# Shaping a minibinder against a SET domain protein

The target was a SET domain-containing protein from the Terrabacteria group, possibly just one domain of it.

Target sequence: MVAMDTIVIKTENKFRSLITKQAYSKGEIICEIPTEKLFDKANRYTVQIAQDKHTEVGKLSALNHSCDPNVILDTERLIMVARRDIDKGEELSFFYPSTEWEMDAPFICLCGSSNCIHVVAGARFLPLSTLENHYLNRHIREMMIQLLNNTELHLSKLLENAEK

Its binding site consisted mostly of loops, and was met by a helical minibinder of 79 residues.

Starting binder: SLRATLEVIKDKVEDAIKNDNYSGLNDLVRDFARAFNVVLSMPFDPSMEDVIALFHEVVELAAEAQERSGSIGYYRGRQ

This is the structural model for those sequences.
């Protein structure tokens, strides 16, 4: 059983962050994802775990977004995993579009990294070329495929009509 | 056009800041996300430098509006 006491919520000037008290190696399981309460809509305390399913995640609700994250949320196995080596005292962060299709409260990311997506609104709003650089949960991959299939069909019909 | 869309978003974000009224800010950021997908998908074109500059200007304005609103997302998750 994976312990939650190695991770702590830090509050500073109304911002929450999740800090680890323990180092982790790349690939190590840090904790299970709590599945305390299920919703059909996102709120600030939930993580999307399937196309129409969101769960409250306890302490993990303090996880902030990063365009270069140090953890992965695996919603099929319901675990949080180190994406790289993590030092004691580091802030834990994941790529929000890896779980969130369309966010209720989108925001601007100013991390300045070369891979920054700038607008964090969910995977729905990102091109494949951006998403391919990140871990994506199954429901996100499936919803993106559905979106692209519908777009391809629409474009095919537009091109067919334009040639007439 | 993309430029026209970005200018409308810019004007609306500026109005939100001027009037200290952020009730529609989430919808503006979502609209901006749709426009940004177009920018991310574009091949490089030097004639588009003005549009890219406008995009970055809107990023900065929207970030300022979010900070002022107290409705900041979790972007503090930078390394």

Target P106, F107, I108 and L110 formed a nonpolar stretch beside a patch comprising H118, V119 and F125 to P127. Binder helices 2 and 3 covered these surfaces, while the binder's tail loop lay near target F15.

All structures here were computed, and every binding outcome came from a prediction about the interface rather than a measurement. Each step mutated the template, the best binder so far, and only improvements were carried forward.

## The helix faces and the tail

Step 1 made A33→L + A62→S + G73→E. A33 had rested on target V119 and F125, A62 on target I108, and G73 had grazed target F15. From what the model said, the mutations likely diminished binding greatly. No reliable complex emerged, so any reason is inferred: leucine may have crowded a tight space, or serine suited I108 poorly.

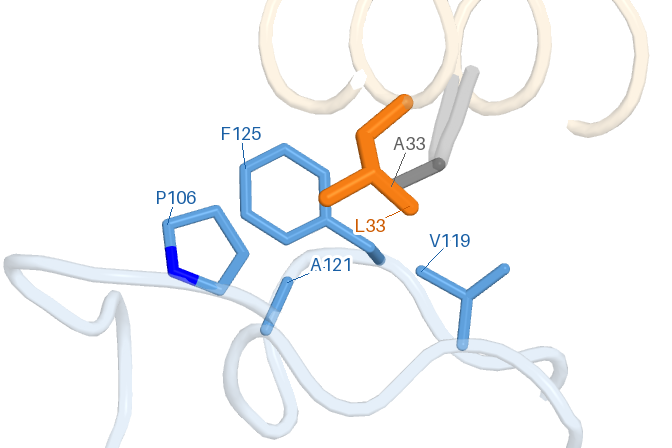
A33→L near target P106, V119 and F125, with the old side chain gray, the new one orange and target residues blue. Only one of the repeated predictions is pictured each time, with dashes for its possible hydrogen bonds; some don't hold up in repeat predictions, and the text doesn't count them.

Step 2 tried A63→E + Q66→F + I72→V. A63 had touched target I108 and L110, and I72 target F15. Q66 had lain against target F107 and hydrogen-bonded to the I108 backbone. Owing to these mutations, the predicted complex weakened sharply. The binder could not be placed with confidence. Phenylalanine cannot make that hydrogen bond, and glutamate may have put charge against nonpolar side chains.

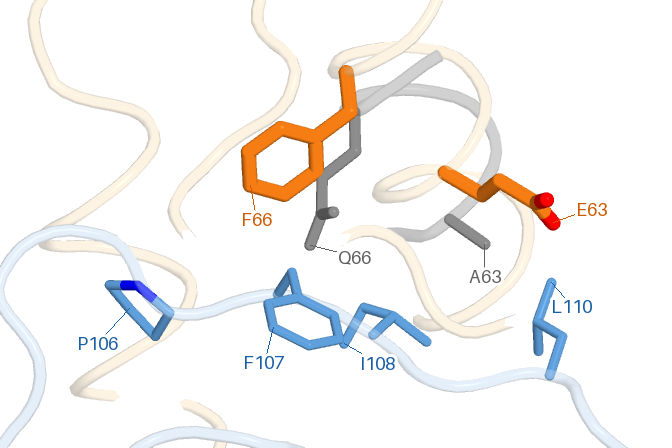
Q66→F and A63→E near target F107, I108 and L110.

Step 3 made G77→T, where glycine had brushed target N64 and H65. The binder with this mutation roughly matched the template in predicted binding. The pose shifted, and threonine only skimmed target S61 and A62, apparently trading one marginal contact for another.

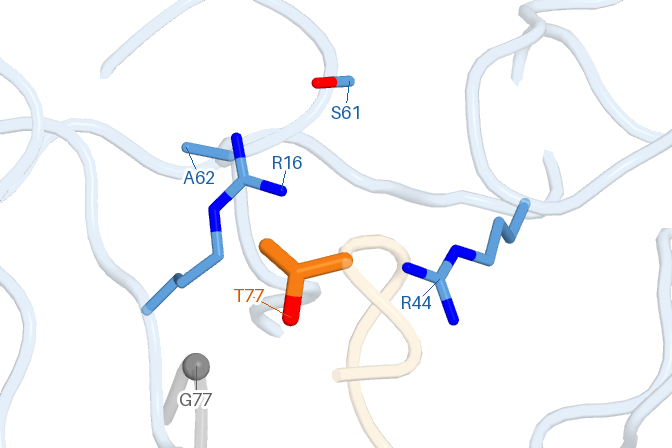
G77→T near target S61 and A62, with the old binder laid onto the new pose.

Step 4 combined N37→L + V59→R + S71→F. N37 had touched target F125 and hydrogen-bonded to its backbone, V59 had just reached target I108, and S71 had lacked a steady partner. According to the model, the trio likely enhanced binding greatly, and it became the template.

In a shifted pose, L37 covered target F125, L126 and P127. R59 lay along target I108 and H118 and hydrogen-bonded to the C109 backbone, while F71 met target F107. Leucine plausibly suited the nonpolar patch, and arginine offered both a long stalk for packing and a hydrogen-bonding tip, but the credit could not be divided.

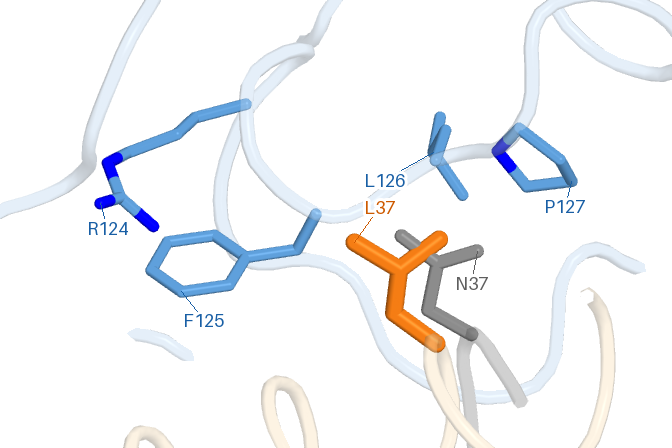
N37→L near target F125, L126 and P127.

Step 5 made R59→N + Q66→R + Y74→W. R59 and Q66 had bonded to the target backbone at C109 and I108 respectively, and Y74 had grazed target F107. With these mutations, the modelled complex weakened severely. No dependable pose remained. Changing side-chain lengths at 59 and 66 may have broken both backbone bonds.

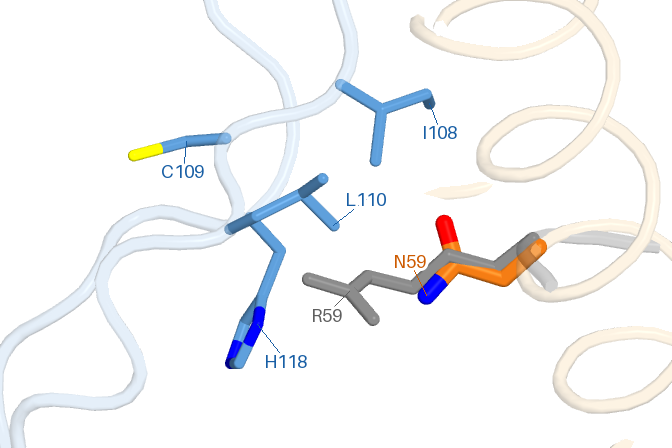
R59→N near target I108, C109 and H118, with the variant laid onto the earlier pose.

## Along helix 2

Step 6 made R34→A, shortening a side chain that had leaned on target F125. The binder with this mutation was predicted to outbind the template, and replaced it. Alanine kept the F125 contact and added target L158, while binder T5 reached target L159, A162 and E163, though not steadily in later templates. Removing a bulky, charged group probably allowed a closer fit.

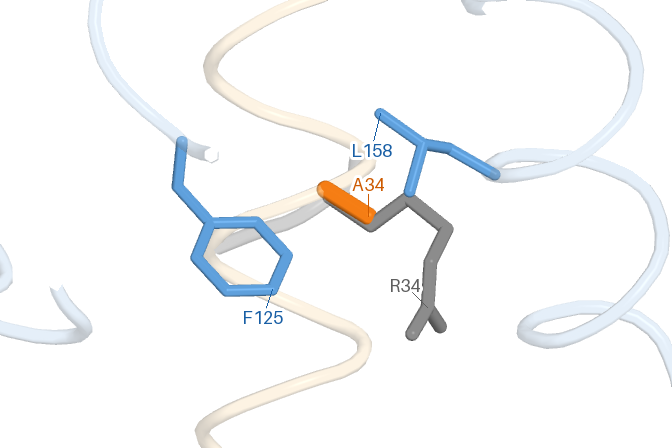
R34→A beside target F125 and L158.

Step 7 tried F32→Y + L40→Q + I72→P. F32 had contacted target I108 and V119, L40 had met target P127, and I72 by then had no consistent contact. The model indicated that the set likely enhanced binding, and it was carried forward. Y32 and Q40 kept the same partners, P72 brushed target R44, and binder Y74 lost a contact with target F15. These contacts did not explain the gain.

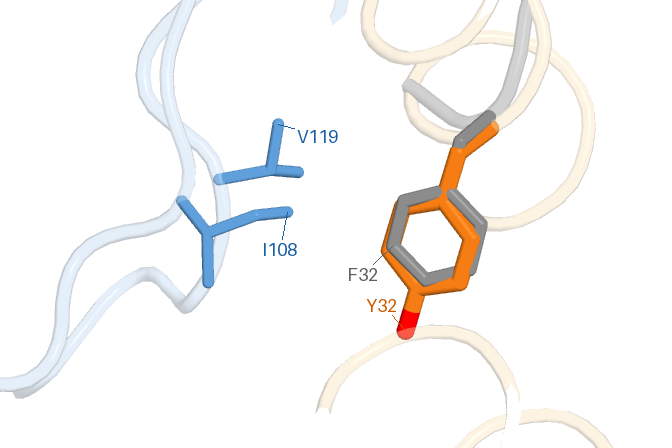
F32→Y beside target I108 and V119.

Step 8 made Y32→R + F36→V + R78→M. Y32 had covered target I108 and V119, and F36 target H118, while R78 had lightly touched target N64, H65, E91 and C111. Owing to these mutations, the computed complex became far weaker. It had no trustworthy pose. Losing both aromatic rings, and placing a charge by I108, probably spoiled the central packing.

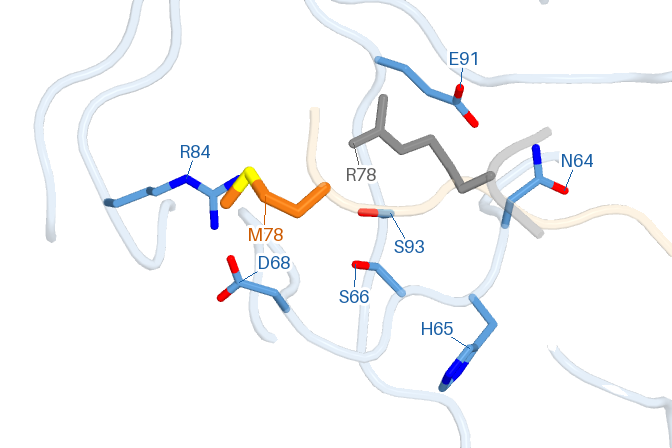
R78→M near target N64, H65 and E91, with the variant laid onto the earlier pose.

## The tail loop and the rim

Step 9 combined Q40→M + P72→E + G73→Y. Q40 had rested on target P127, P72 had grazed target R44, and G73 target R16 and N64. This binder about equalled the template in the prediction. As the pose shifted, M40 only skimmed P127, E72 brushed target F15, and Y73 found no steady partner. Gains elsewhere, including binder F36 on target V119, may have offset lost packing on target I108.

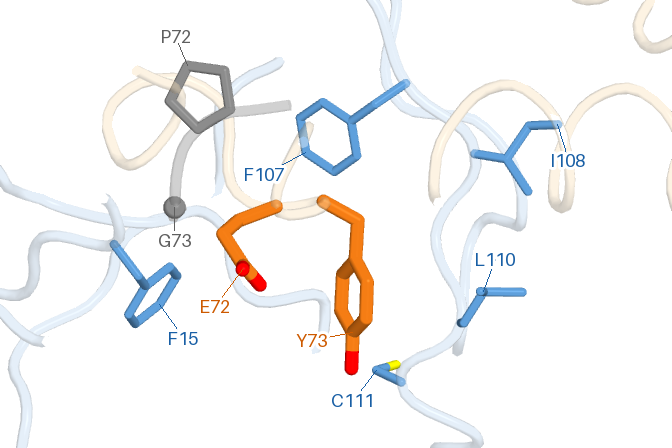
G73→Y and P72→E near target F15 and F107, with the old binder laid onto the new pose.

Step 10 made G73→K + Y75→F + G77→K. Y75 had lain on target F107, while the glycines had made little or no contact. By the model's account, the mutations likely diminished binding. Yet F75 touched target H65, F107, C109 and C111, K73 grazed target L110, and K77 met target Y96 and bonded through its backbone to N64. The added contacts did not explain the loss, though burying lysine charge might have carried a cost.

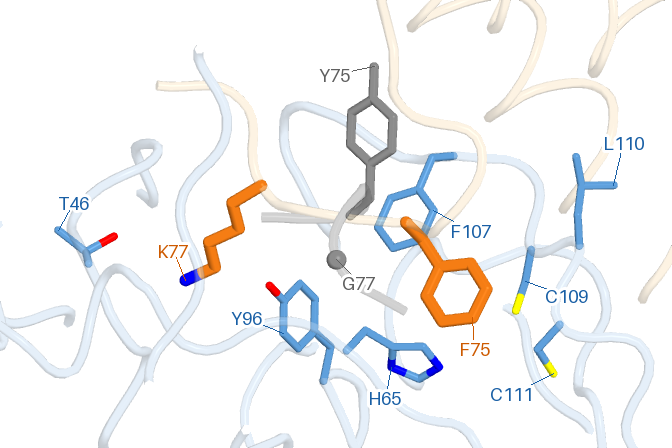
Y75→F and G77→K among target H65, Y96, F107 and C111.

Step 11 tried D31→S + Q40→L + R76→K. D31 had lacked a stable contact, Q40 had touched target P127, and R76 target F15. As a result of these mutations, the predicted complex weakened. S31 reached target A162, L40 kept P127, and K76 left F15 for faint contacts with target N64, H65 and C109. No single mutation could be blamed from these contacts.

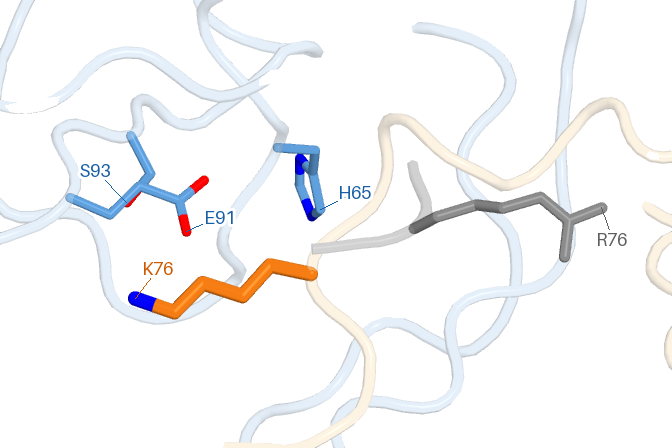
R76→K near target H65, E91 and S93, with the old binder laid onto the new pose.

## Around target F107 and I108

Step 12 made A33→I + A62→L + A63→M. A33 had sat against target V119 and F125, A62 against target I108, and A63 against I108 and L110. The binder with these mutations fell far short of the template in predicted binding. The pose moved: I33 met target P106 to I108 and V119, L62 kept I108, and M63 kept only L110. Binder N26 and V29 both lost target P106, suggesting that the added bulk displaced the helices.

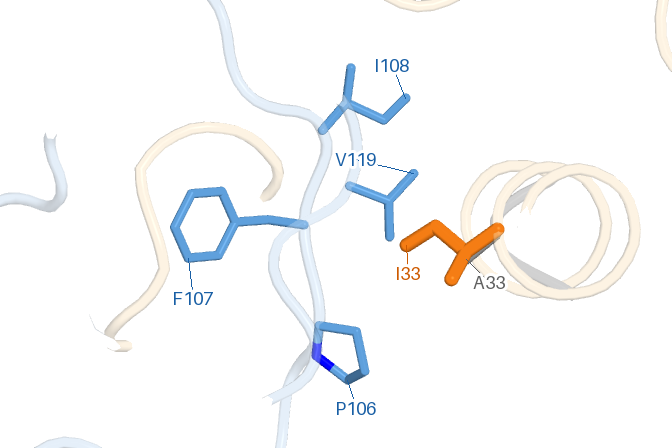
A33→I near target P106, F107, I108 and V119, with the old binder laid onto the new pose.

Step 13 repeated G77→T, now at a glycine with no steady target contact. From what the model said, it likely had no real effect on binding. Threonine reached target F107, but this contact from the tail seemed to add little.

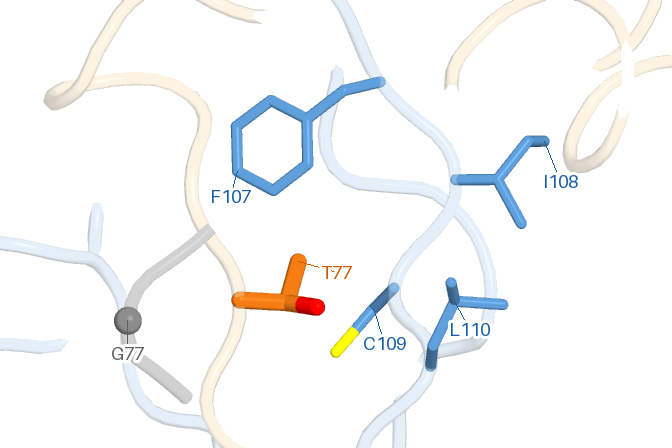
G77→T near target F107 to L110, with the old binder laid onto the new pose.

Step 14 combined T5→I + D31→S + R59→V. Only R59 had engaged the target steadily, lying on I108 and H118 and bonding to the backbones of C109 and H118. Owing to these mutations, the modelled complex weakened greatly. The pose shifted, V59 retained only I108, and binder Y32 lost that residue. Since I5 and S31 made no lasting contacts, losing arginine's reach and hydrogen bonds was the likeliest cause.

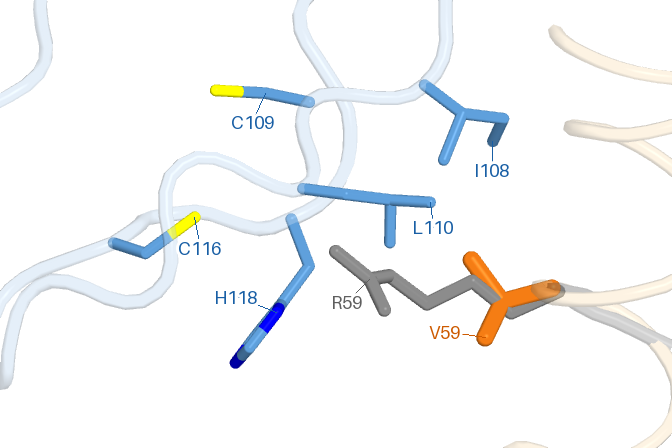
R59→V beside target I108, C109 and H118.

## Both flanks of the site

Step 15 made V38→I, at a helix 2 position without a consistent target partner. The binder with this mutation was predicted to bind about as well as the template. Isoleucine found no partner either, so its extra carbon presumably went unused.

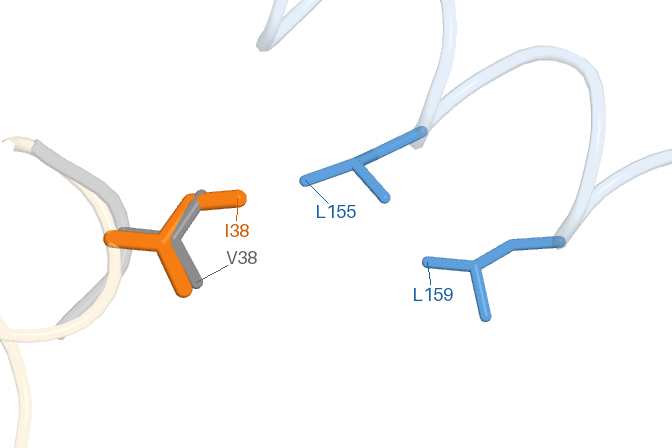
V38→I near target L155 and L159.

Step 16 reversed a charge with R76→E, where arginine had rested on target F15. The model suggested that binding likely stayed about the same. E76 formed a salt bridge with target R44, while binder Y75 moved from target F107 to F15. Exposed salt bridges often yield little because water competes for both charges, which may have applied here.

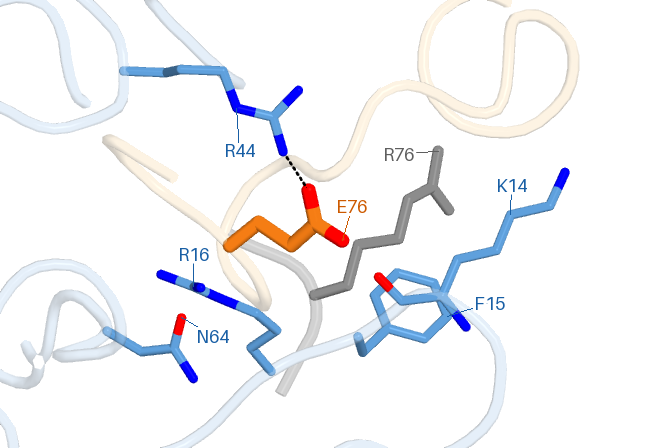
R76→E near target F15 and R44, with the old binder laid onto the new pose.

Step 17 tried F71→L + R76→S + Q79→F. In this template, F71 had touched target A105, R76 target F15, and Q79, faintly, target C111. With these mutations, the computed complex held about as well as before. L71 grazed F15, S76 contacted target N64 and bonded to it through its own backbone, and F79 had no regular partner. The tolerance at 71 hinted that L37 and R59 had mattered more in step 4.

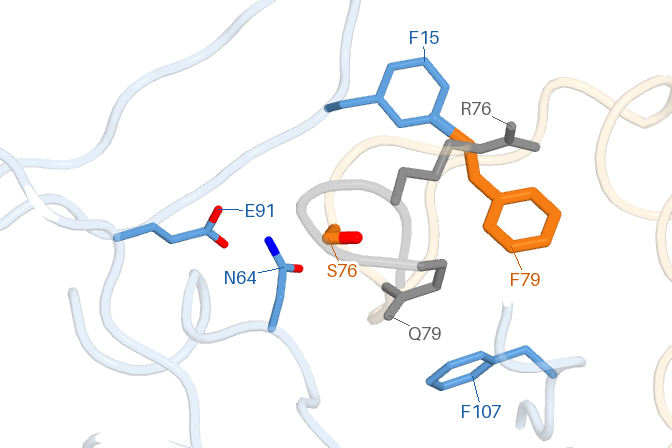
Q79→F and R76→S near target F15, N64 and E91, with the old binder laid onto the new pose.

Step 18 made V29→T + L37→N + R59→V. V29 had touched target P106 and F107, L37 target F125 to P127, and R59 target I108, C109 and H118. This binder underperformed the template by a wide predicted margin. T29 lost F107, N37 lost P127, V59 scarcely reached I108, and binder R30 came off P106. Thinner nonpolar packing and the missing arginine bonds probably acted together.

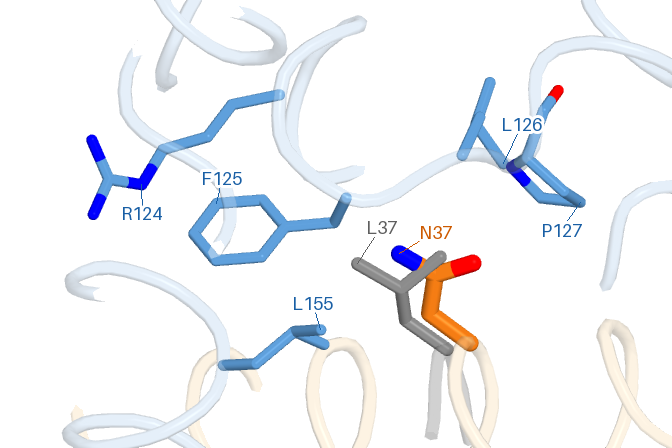
L37→N near target F125, L126 and P127.

## What the target asked of a binder

The best design overall came from step 7 and was predicted to bind far better than the start. It carried F32→Y + R34→A + N37→L + L40→Q + V59→R + S71→F + I72→P.

Final binder: SLRATLEVIKDKVEDAIKNDNYSGLNDLVRDYAAAFLVVQSMPFDPSMEDVIALFHEVRELAAEAQERSGFPGYYRGRQ

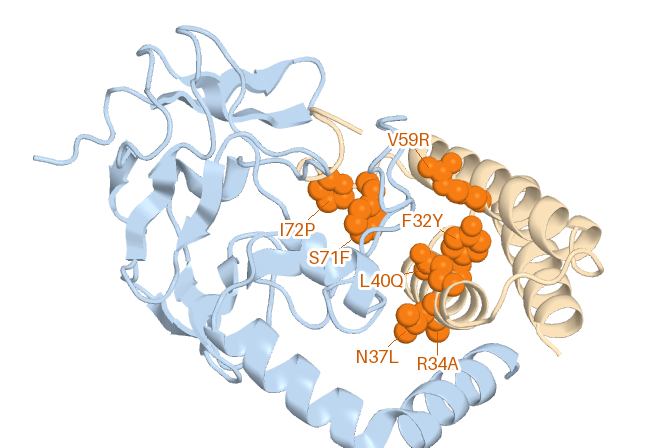
The final complex, with the target pale blue, the binder pale orange and side chains that differ from the start as orange spheres.

The predictions favored a largely nonpolar face on binder helix 2: V29 on target P106 and F107, aromatic rings at 32 and 36 over target I108, V119 and H118, and L37 across target F125 to P127. They also favored long polar side chains that reached the target backbone, R59 at C109 and H118 and Q66 at I108. Binder N26 and R30 made similar bonds around target D104, and R30 formed a salt bridge with target E102, but neither was varied.

Small residues were preferred at binder positions 33, 34, 62 and 63, although only the gain at 34 was isolated. The predictions argued against combinations that enlarged the alanines at 33, 62 and 63, removed the central rings or shortened R59. The tail tolerated several substitutions, but extra contacts there were no assurance of stronger predicted binding.